The target is a bacterial nitroreductase: MAEGNYVKADLTLLGKDHIHAYQDTDGEVGYLWNGVPTLLLTTVGRRTGARRTTALIFARDGDDYLVVASTGGSPRDPDWYLNLSANPAVEIQVRAQHLQVVARTASDDEKPRLWKIVTDVWPNYDLYQSRTTRRIPVVVLSPA

The starting design is a 63-residue minibinder: MIFDELYESPKGQKAKKEIKKLMEKYRKELVKEGYTPDQINKILALFDLDMLKIFKKYGLIDF

Predicted complex (target, then binder):
């Protein structure tokens, strides 16, 4: 029950509530998740063909967007990564902007540079990598 | 990581409720101590390990 001089309740937006607020407000609510920027990624379900939307922390590399398939250090790839690996033509929303992008997994040669970029945004990716033997992919999303 | 997919199950909804209570508790404590909204956002970003513990408690992750 906070006064008007505190951080908005968007700090407690989780799951579908976060995604819906983001969509409804063009990211004015939800773009910053615990102080870090996020985008909405929509993929096509690899088994069902249904559209699936998730919110992800992102970083920039020039015109490209970077997202990380870490899932907090899970030994398994997240569903959104498996979906975009099967169907790499995907859509993102960044605030009010909607973009068609083509996804690819960062190559071994470029990953160390891109890992630095994403950890500058969210340092905990290093912690997540330490929790698993899975090489956590960095996904490059390039505007089509 | 935001973990949107983990919240969909009944166990995920229980975890979501517990996470919300924890984050509001931390936020209220930080407001009382005079932290600015930007400082609060940065501090709350550091509690992702607490979120992972809650997910593990409810069997949503096994790591």
């Amino acid at each position: 029950m906070a006064e008007g001089n505190y951080v908005k309740a968007d700090l407690t937006l989780l799951g579908k509530d976060h995604i819906h607020a983001y969509q409804d407000t063009d990211g004015e609510v939800g773009y910053l998740w615990n102080g870090v920027p996020t985008l909405l990624l929509t993929t096509v379900g690899r088994r069902t063909g249904a559209r699936r939307t998730t919110a992800l922390i992102f970083a920039r590399d020039g015109d490209d967007y970077l997202v990380v398939a870490s899932t907090g250090g899970s030994p398994r790839d997240p569903d959104w990564y498996l979906n975009l690996s099967a169907n790499p033509a995907v859509e993102i929303q960044v605030r009010a902007q909607h973009l068609q992008v083509v996804a690819r997994t960062a190559s071994d040669d470029e990953k160390p540079r891109l890992w630095k970029i994403v950890t500058d945004v969210w340092p905990n990716y290093d912690l997540y990598q330490s929790r698993t033997t899975r090489r956590i992919p960095v996904v490059v999303l390039s505007p089509a | 990581m935001i973990f949107d997919e983990l919240y969909e199950s009944p166990k995920g909804q229980k975890a979501k409720k517990e996470i919300k209570k924890l984050m509001e508790k931390y936020r209220k404590e930080l407001v009382k101590e005079g932290y600015t909204p930007d400082q609060i956002n940065k501090i709350l970003a550091l509690f992702d390990l607490d979120m992972l513990k809650i997910f593990k408690k409810y069997g949503l992750i096994d790591f």

The site includes the target's L11–H18 stretch, the W33–G35 loop, a strand running from R52 to I57, the S70–W80 segment, and a patch around W122, N124, L127, Y128 and R131. The binder meets it with three helices and both terminal loops. Every structure and outcome described here comes from a model's prediction, and none from an experiment.

## Step 1: positions 1 and 44

With M to E at position 1 and L to M at position 44, predicted affinity rises sharply. In the binder's opening loop, M1 only grazes target W33. E1 instead hydrogen bonds to target S70 and the backbone of T71 and G72, and also engages Y128. A carboxylate suits such a cluster of polar groups. In helix 3, M44 gives up the packing of L44 on target L11. The new bonds suggest that E1 drives the gain, though neither substitution is tested alone. Both enter the running best.

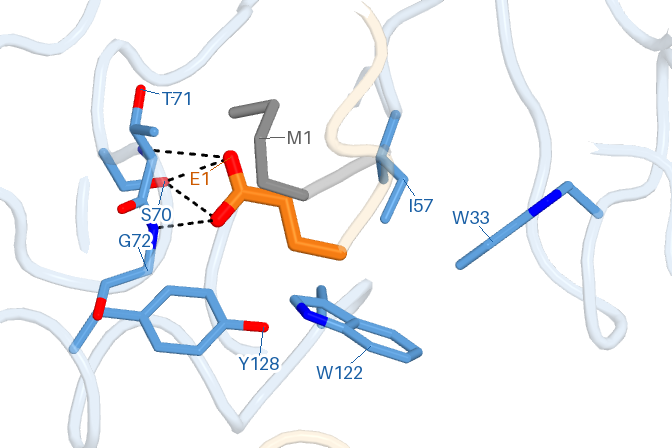
M to E at position 1 near target S70, T71, G72 and Y128, with the old side chain gray, the new one orange and target residues blue. These views use one predicted model apiece and draw its polar contacts as dashes; a bond that most other predictions lack is treated as absent in the text.

## Step 2: positions 1 and 63

E to Q at position 1, with F to Y at position 63, ranks far worse. Q1 leaves the target's S70 loop for L13, L14, H18, W33 and A55. At the binder's other end, Y63 keeps the packing of F63 on target G72–P75 and adds hydrogen bonds. The lost carboxylate anchor is therefore the likelier cause.

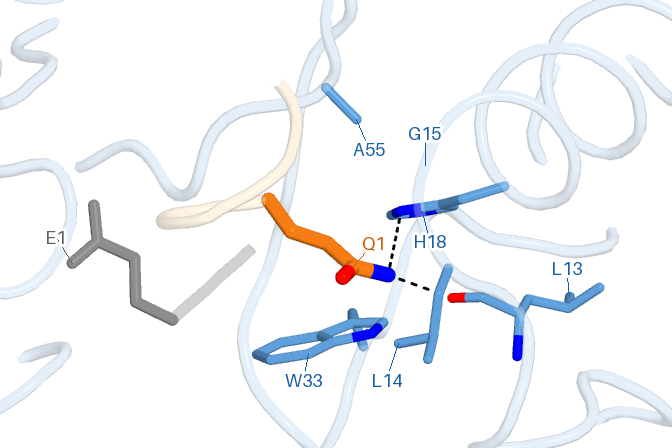
E to Q at position 1 near target L13, L14, H18 and W33, with the old binder laid onto the new pose.

## Step 3: position 5

E to K at position 5 is predicted to be severely damaging. In helix 1, E5 hydrogen bonds to the backbone of target D79 and W80, despite sharing the charge of D79. Lysine might seem a better partner, yet it yields no reliable pose. Accepting those backbone bonds, which a lysine side chain cannot do, probably outweighs the repulsion.

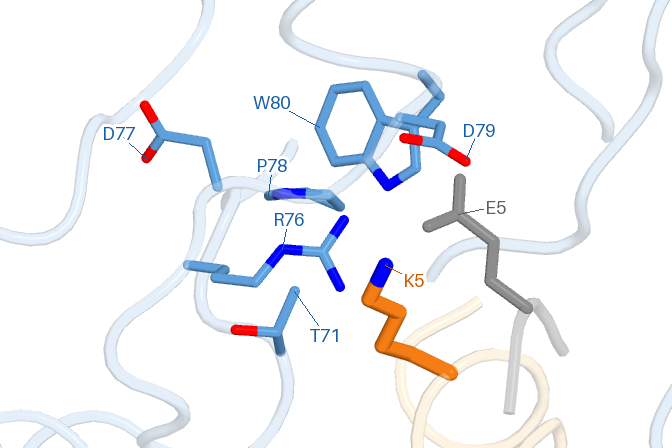
E to K at position 5 beside target P78, D79 and W80.

## Step 4: positions 2, 20 and 49

I to L at position 2, K to Q at position 20 and L to F at position 49 are together predicted to be advantageous. L2 still rests on target W33, T38, A55 and L56, but not I57. In helix 2, Q20 trades a salt bridge with target D10 for a hydrogen bond to the T12 backbone and contact with L14. In helix 3, the broader ring of F49 extends packing from target L127 to Y128 and R131. The credit cannot be divided, and all three carry forward.

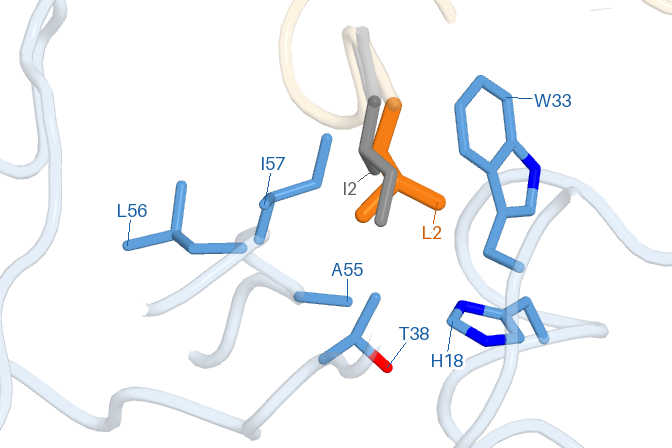
I to L at position 2 among target W33, T38, A55, L56 and I57.

## Step 5: positions 38 and 63

D to Q at position 38, with F to D at position 63, is far inferior by the score. Neither residue at position 38 holds a lasting target contact. F63 lies across target G72–P75, whereas D63 merely brushes R131. Glycines leave the backbone exposed for a flat ring to cover, so losing the ring plausibly contributes.

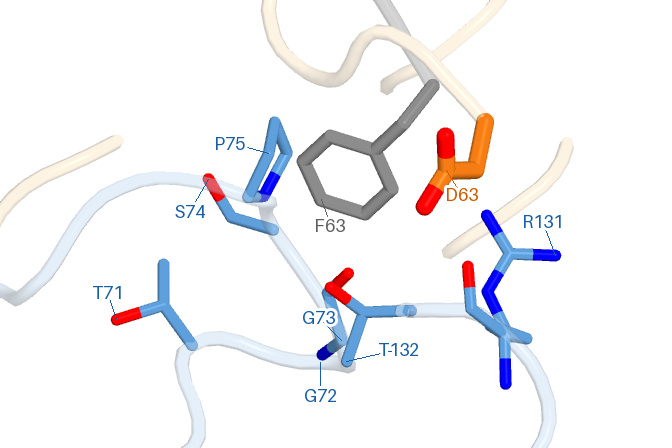
F to D at position 63 near target G72–P75 and R131.

## Step 6: positions 2, 5 and 63

Predicted affinity falls steeply with L to M at position 2, E to D at position 5 and F to V at position 63. The model cannot place this binder with confidence. D5 keeps the charge but may be too short to reach the target's W80 backbone, while M2 and V63 reshape two packing contacts. Any of them could be responsible.

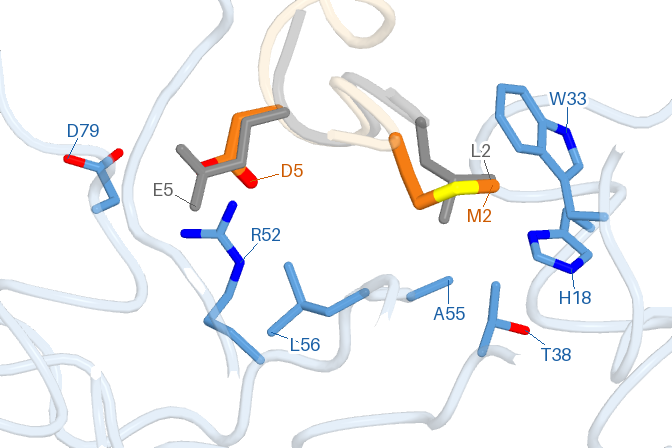
L to M at position 2 and E to D at position 5, near target W33, A55, L56 and D79.

## Step 7: positions 5, 16 and 20

E to Y at position 5, K to R at position 16 and Q to E at position 20 rank much worse, with no dependable pose. Besides removing the E5 carboxylate, they alter binder K16, which pairs with target D17 and bonds to the L14 backbone, and Q20, which bonds to the target's T12 backbone. Their separate effects are unknown.

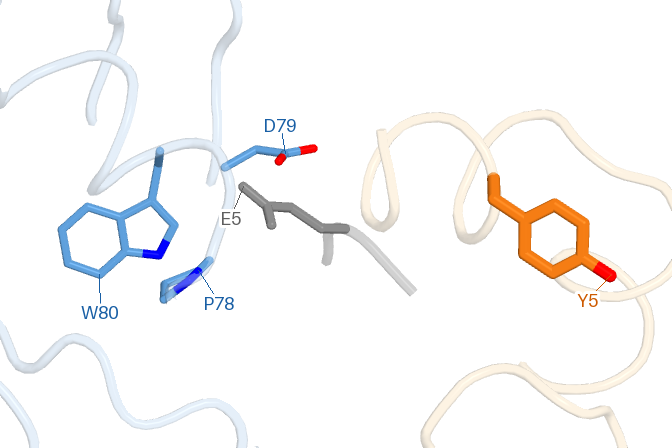
E to Y at position 5 near target P78, D79 and W80, with the variant laid onto the earlier pose.

## Step 8: position 24

E to I at position 24 is predicted to stabilize the complex. Both residues pack against target T12 from helix 2, and binder M23 now joins them there as Q20 loses that packing. Isoleucine may suit the threonine's methyl group better than a charged side chain does. I24 joins the running best.

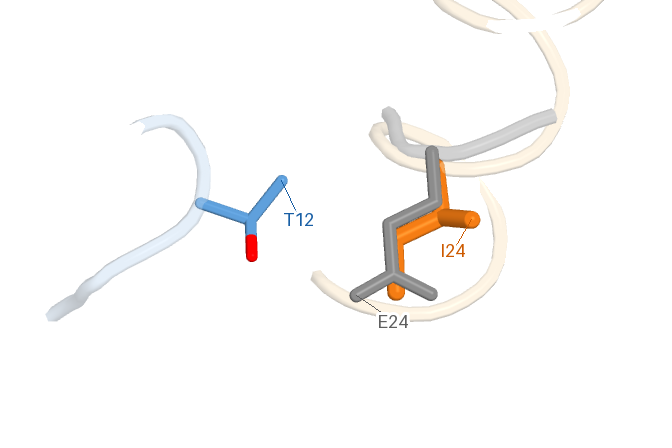
E to I at position 24 beside target T12.

## Step 9: positions 1, 4 and 44

E to D at position 1, D to N at position 4 and M to L at position 44 are predicted to be strongly damaging. No trustworthy pose emerges. D1 shortens the side chain that reaches the target's S70 loop, and N4 neutralizes the one bonded to target T54 and A55. These seem likelier causes than replacing M44, which scarcely meets target N34.

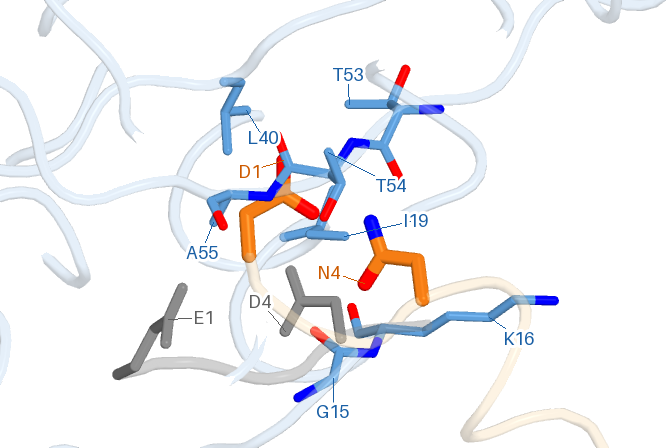
E to D at position 1 and D to N at position 4, laid onto the earlier pose, with target G15, T54 and A55.

## Step 10: positions 2 and 3

L to R at position 2, with F to Y at position 3, ranks far worse and leaves the pose uncertain. L2 sits among target H18, W33, A55 and L56, a largely nonpolar setting that probably disfavors arginine. F3 packs on target T71 and G72, where an added hydroxyl may also fit poorly.

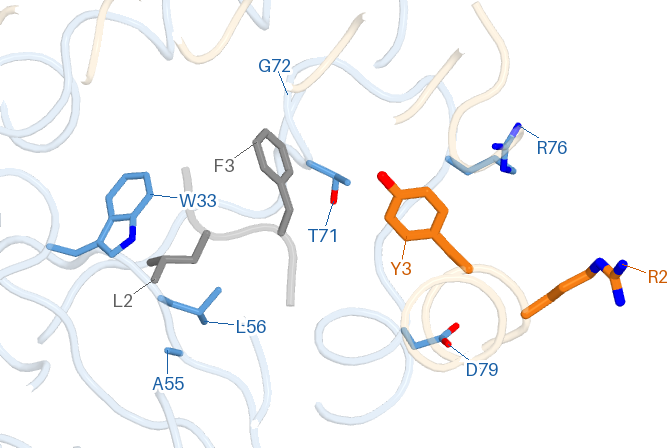
L to R at position 2 and F to Y at position 3, laid onto the earlier pose near target W33, L56, T71 and G72.

## Step 11: position 62

With D to Q at position 62, predicted affinity drops markedly. D62, in the binder's closing loop, forms a salt bridge with target R76, while neutral Q62 only skims P75. Binder E1 and F63 also each lose a contact with target G72, suggesting that the charge pair helps seat both ends of the binder.

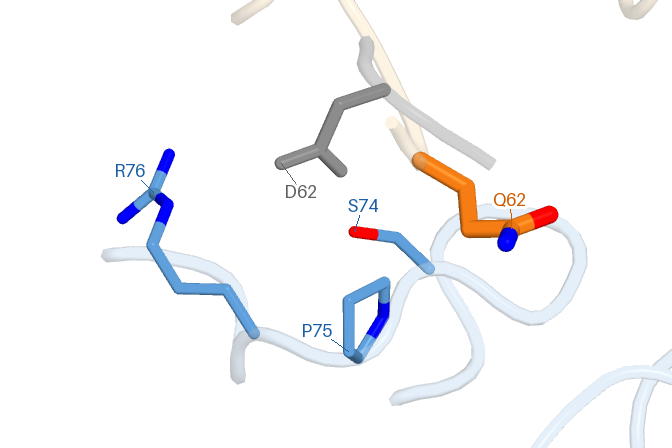
D to Q at position 62 near target S74, P75 and R76.

## Step 12: positions 3, 45 and 63

F to L at position 3, A to K at position 45 and F to I at position 63 are predicted to destabilize the complex greatly, and no convincing pose results. Two rings are removed from the target's T71–P75 loop, and a long, charged residue replaces the small A45 against target W122. Either lost packing or crowding could explain it.

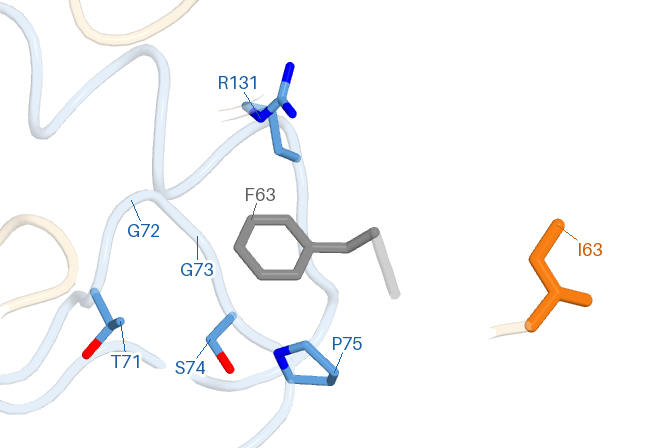
F to I at position 63 by target T71–P75, with the variant laid onto the earlier pose.

## Step 13: positions 1 and 5

E to M at position 1, with E to A at position 5, is much inferior by the score. M1 touches the target's S70–G72 region only lightly, and A5 has no persistent contact. Neither side chain can replace the glutamates' hydrogen bonds, which likely accounts for the decline. Binder E8 also loses its salt bridge with target R52.

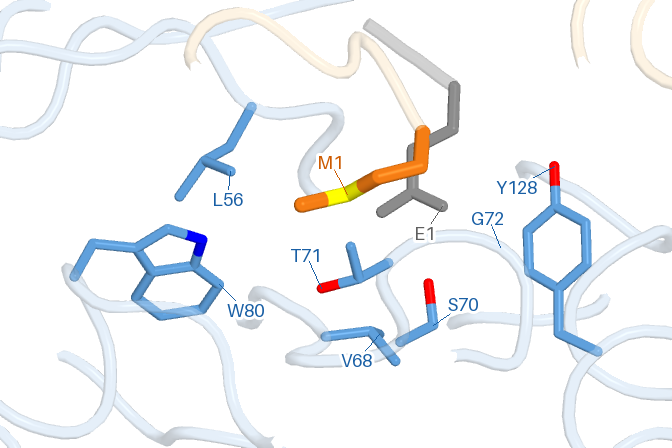
E to M at position 1 near target S70, T71, G72 and Y128.

## Step 14: positions 2, 4 and 28

L to P at position 2, D to T at position 4 and K to D at position 28 rank far worse. The binder shifts. P2 keeps target W33 but leaves H18, A55 and L56 for T71 and Y128. T4 rests on target T54 without the hydrogen bonds of D4, and E1 moves from the target's S70 loop toward G15 and H18. Position 28 makes no stable contact before or after.

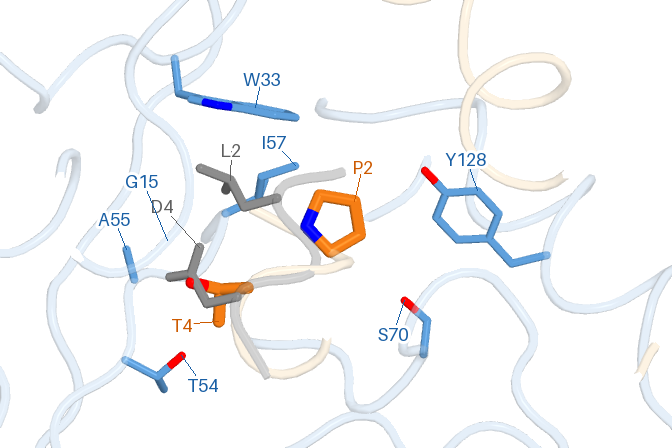
L to P at position 2 and D to T at position 4 near target W33, T54 and A55, with the old binder laid onto the new pose.

## Step 15: positions 2 and 4

L to P at position 2, with D to S at position 4, is predicted to be highly damaging. P2 again lies on target W33 and Y128, S4 hardly reaches T54 or A55, and E1 again leaves its anchor. The rearrangement thus needs no change at position 28. Proline's restricted backbone, the loss of D4, or both may redirect the opening loop.

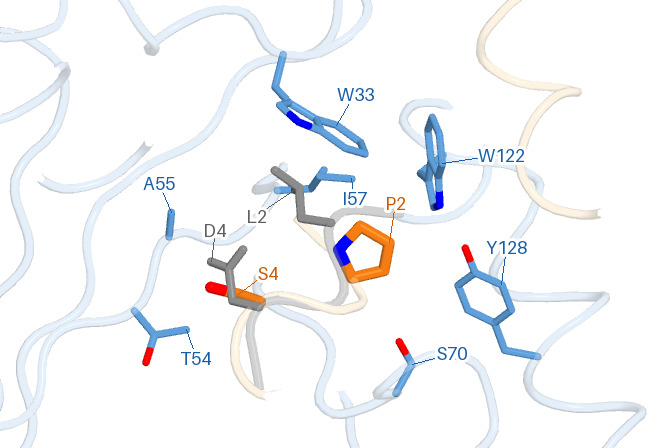
L to P at position 2 and D to S at position 4 near target W33, T54 and Y128, with the old binder laid onto the new pose.

## Step 16: position 28

K to D at position 28, on its own, ranks much worse. Neither side chain contacts the target consistently, so direct contacts do not explain this. Nearby, binder M23 loses target T12 and R27 loses its bond to target N34. Aspartate, a poor helix former, may disturb helix 2.

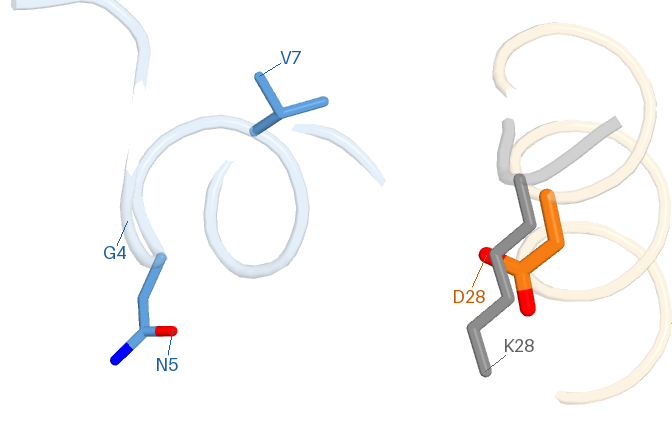
K to D at position 28, with target G4, N5 and V7.

## Step 17: position 63

F to E at position 63 is inferior by the score. E63 finds no lasting contact where F63 covers target G72–P75, and binder F49 loses target Y128. This single substitution supports the inference that the loop prefers a ring to a carboxylate.

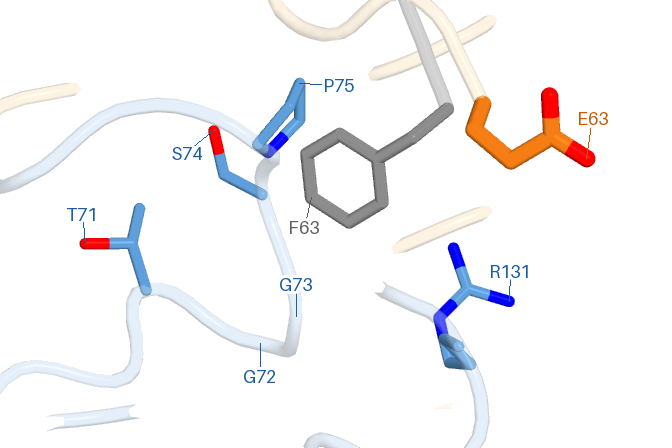
F to E at position 63 near target G72–P75 and R131.

## Step 18: position 5

E to L at position 5 lowers predicted affinity sharply, and the pose becomes unreliable. Leucine removes the like charge beside target D79 but cannot bond to the backbone there. As with lysine, the missing hydrogen bonds appear to matter more.

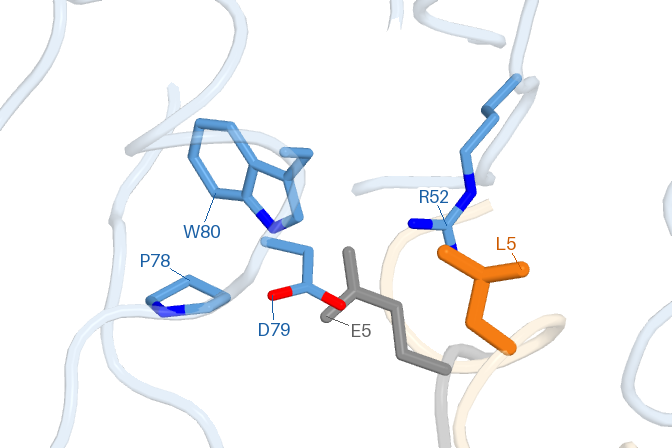
E to L at position 5 near target D79 and W80, with the variant laid onto the earlier pose.

## Step 19: positions 20 and 52

Q to V at position 20, with L to S at position 52, is predicted to destabilize the complex severely, leaving no credible pose. Valine cannot reproduce the bond from Q20 to the target's T12 backbone. L52 only grazes target G72 and R131, but may support the binder's fold. The two effects cannot be separated.

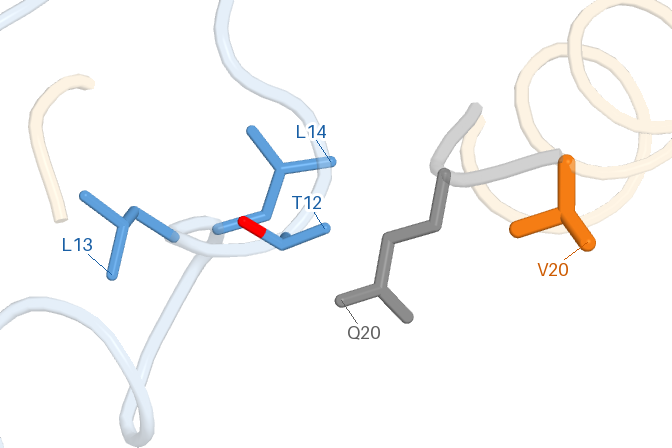
Q to V at position 20 beside target T12, L13 and L14.

## What the predictions favor

The overall best is the design from step 8: ELFDELYESPKGQKAKKEIQKLMIKYRKELVKEGYTPDQINKIMALFDFDMLKIFKKYGLIDF

It carries E1, L2, Q20, I24, M44 and F49, ranks far better than the start, and has a confidently predicted interface.

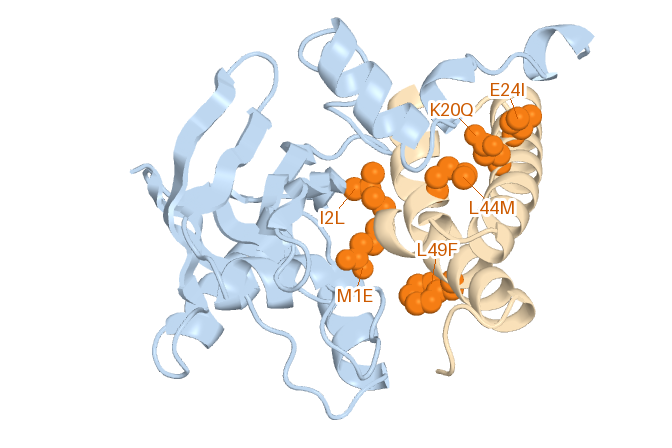
The final complex, with the target pale blue, the binder pale orange and side chains that differ from the start as orange spheres.

The predictions favor precisely placed acidic residues on the binder: E1 at target S70–G72, D4 at T54 and A55, E5 at the D79–W80 backbone, and D62 opposite R76. Single substitutions support E5 and D62, while the evidence for E1 and D4 comes from combinations.

They also favor nonpolar packing: binder L2 against target W33 and L56, I24 against T12, and aromatic rings at positions 3 and 63 on the T71–P75 loop and at position 49 on L127 and Y128. Binder K16, Q20 and D48 add hydrogen bonds to target L14, T12 and N124, respectively.

Designs rank worse when they neutralize or shorten the acidic anchors, put proline or arginine at position 2, or give up the ring at position 63. Aspartate at position 28 is also best avoided, even though that position makes no steady contact with the target.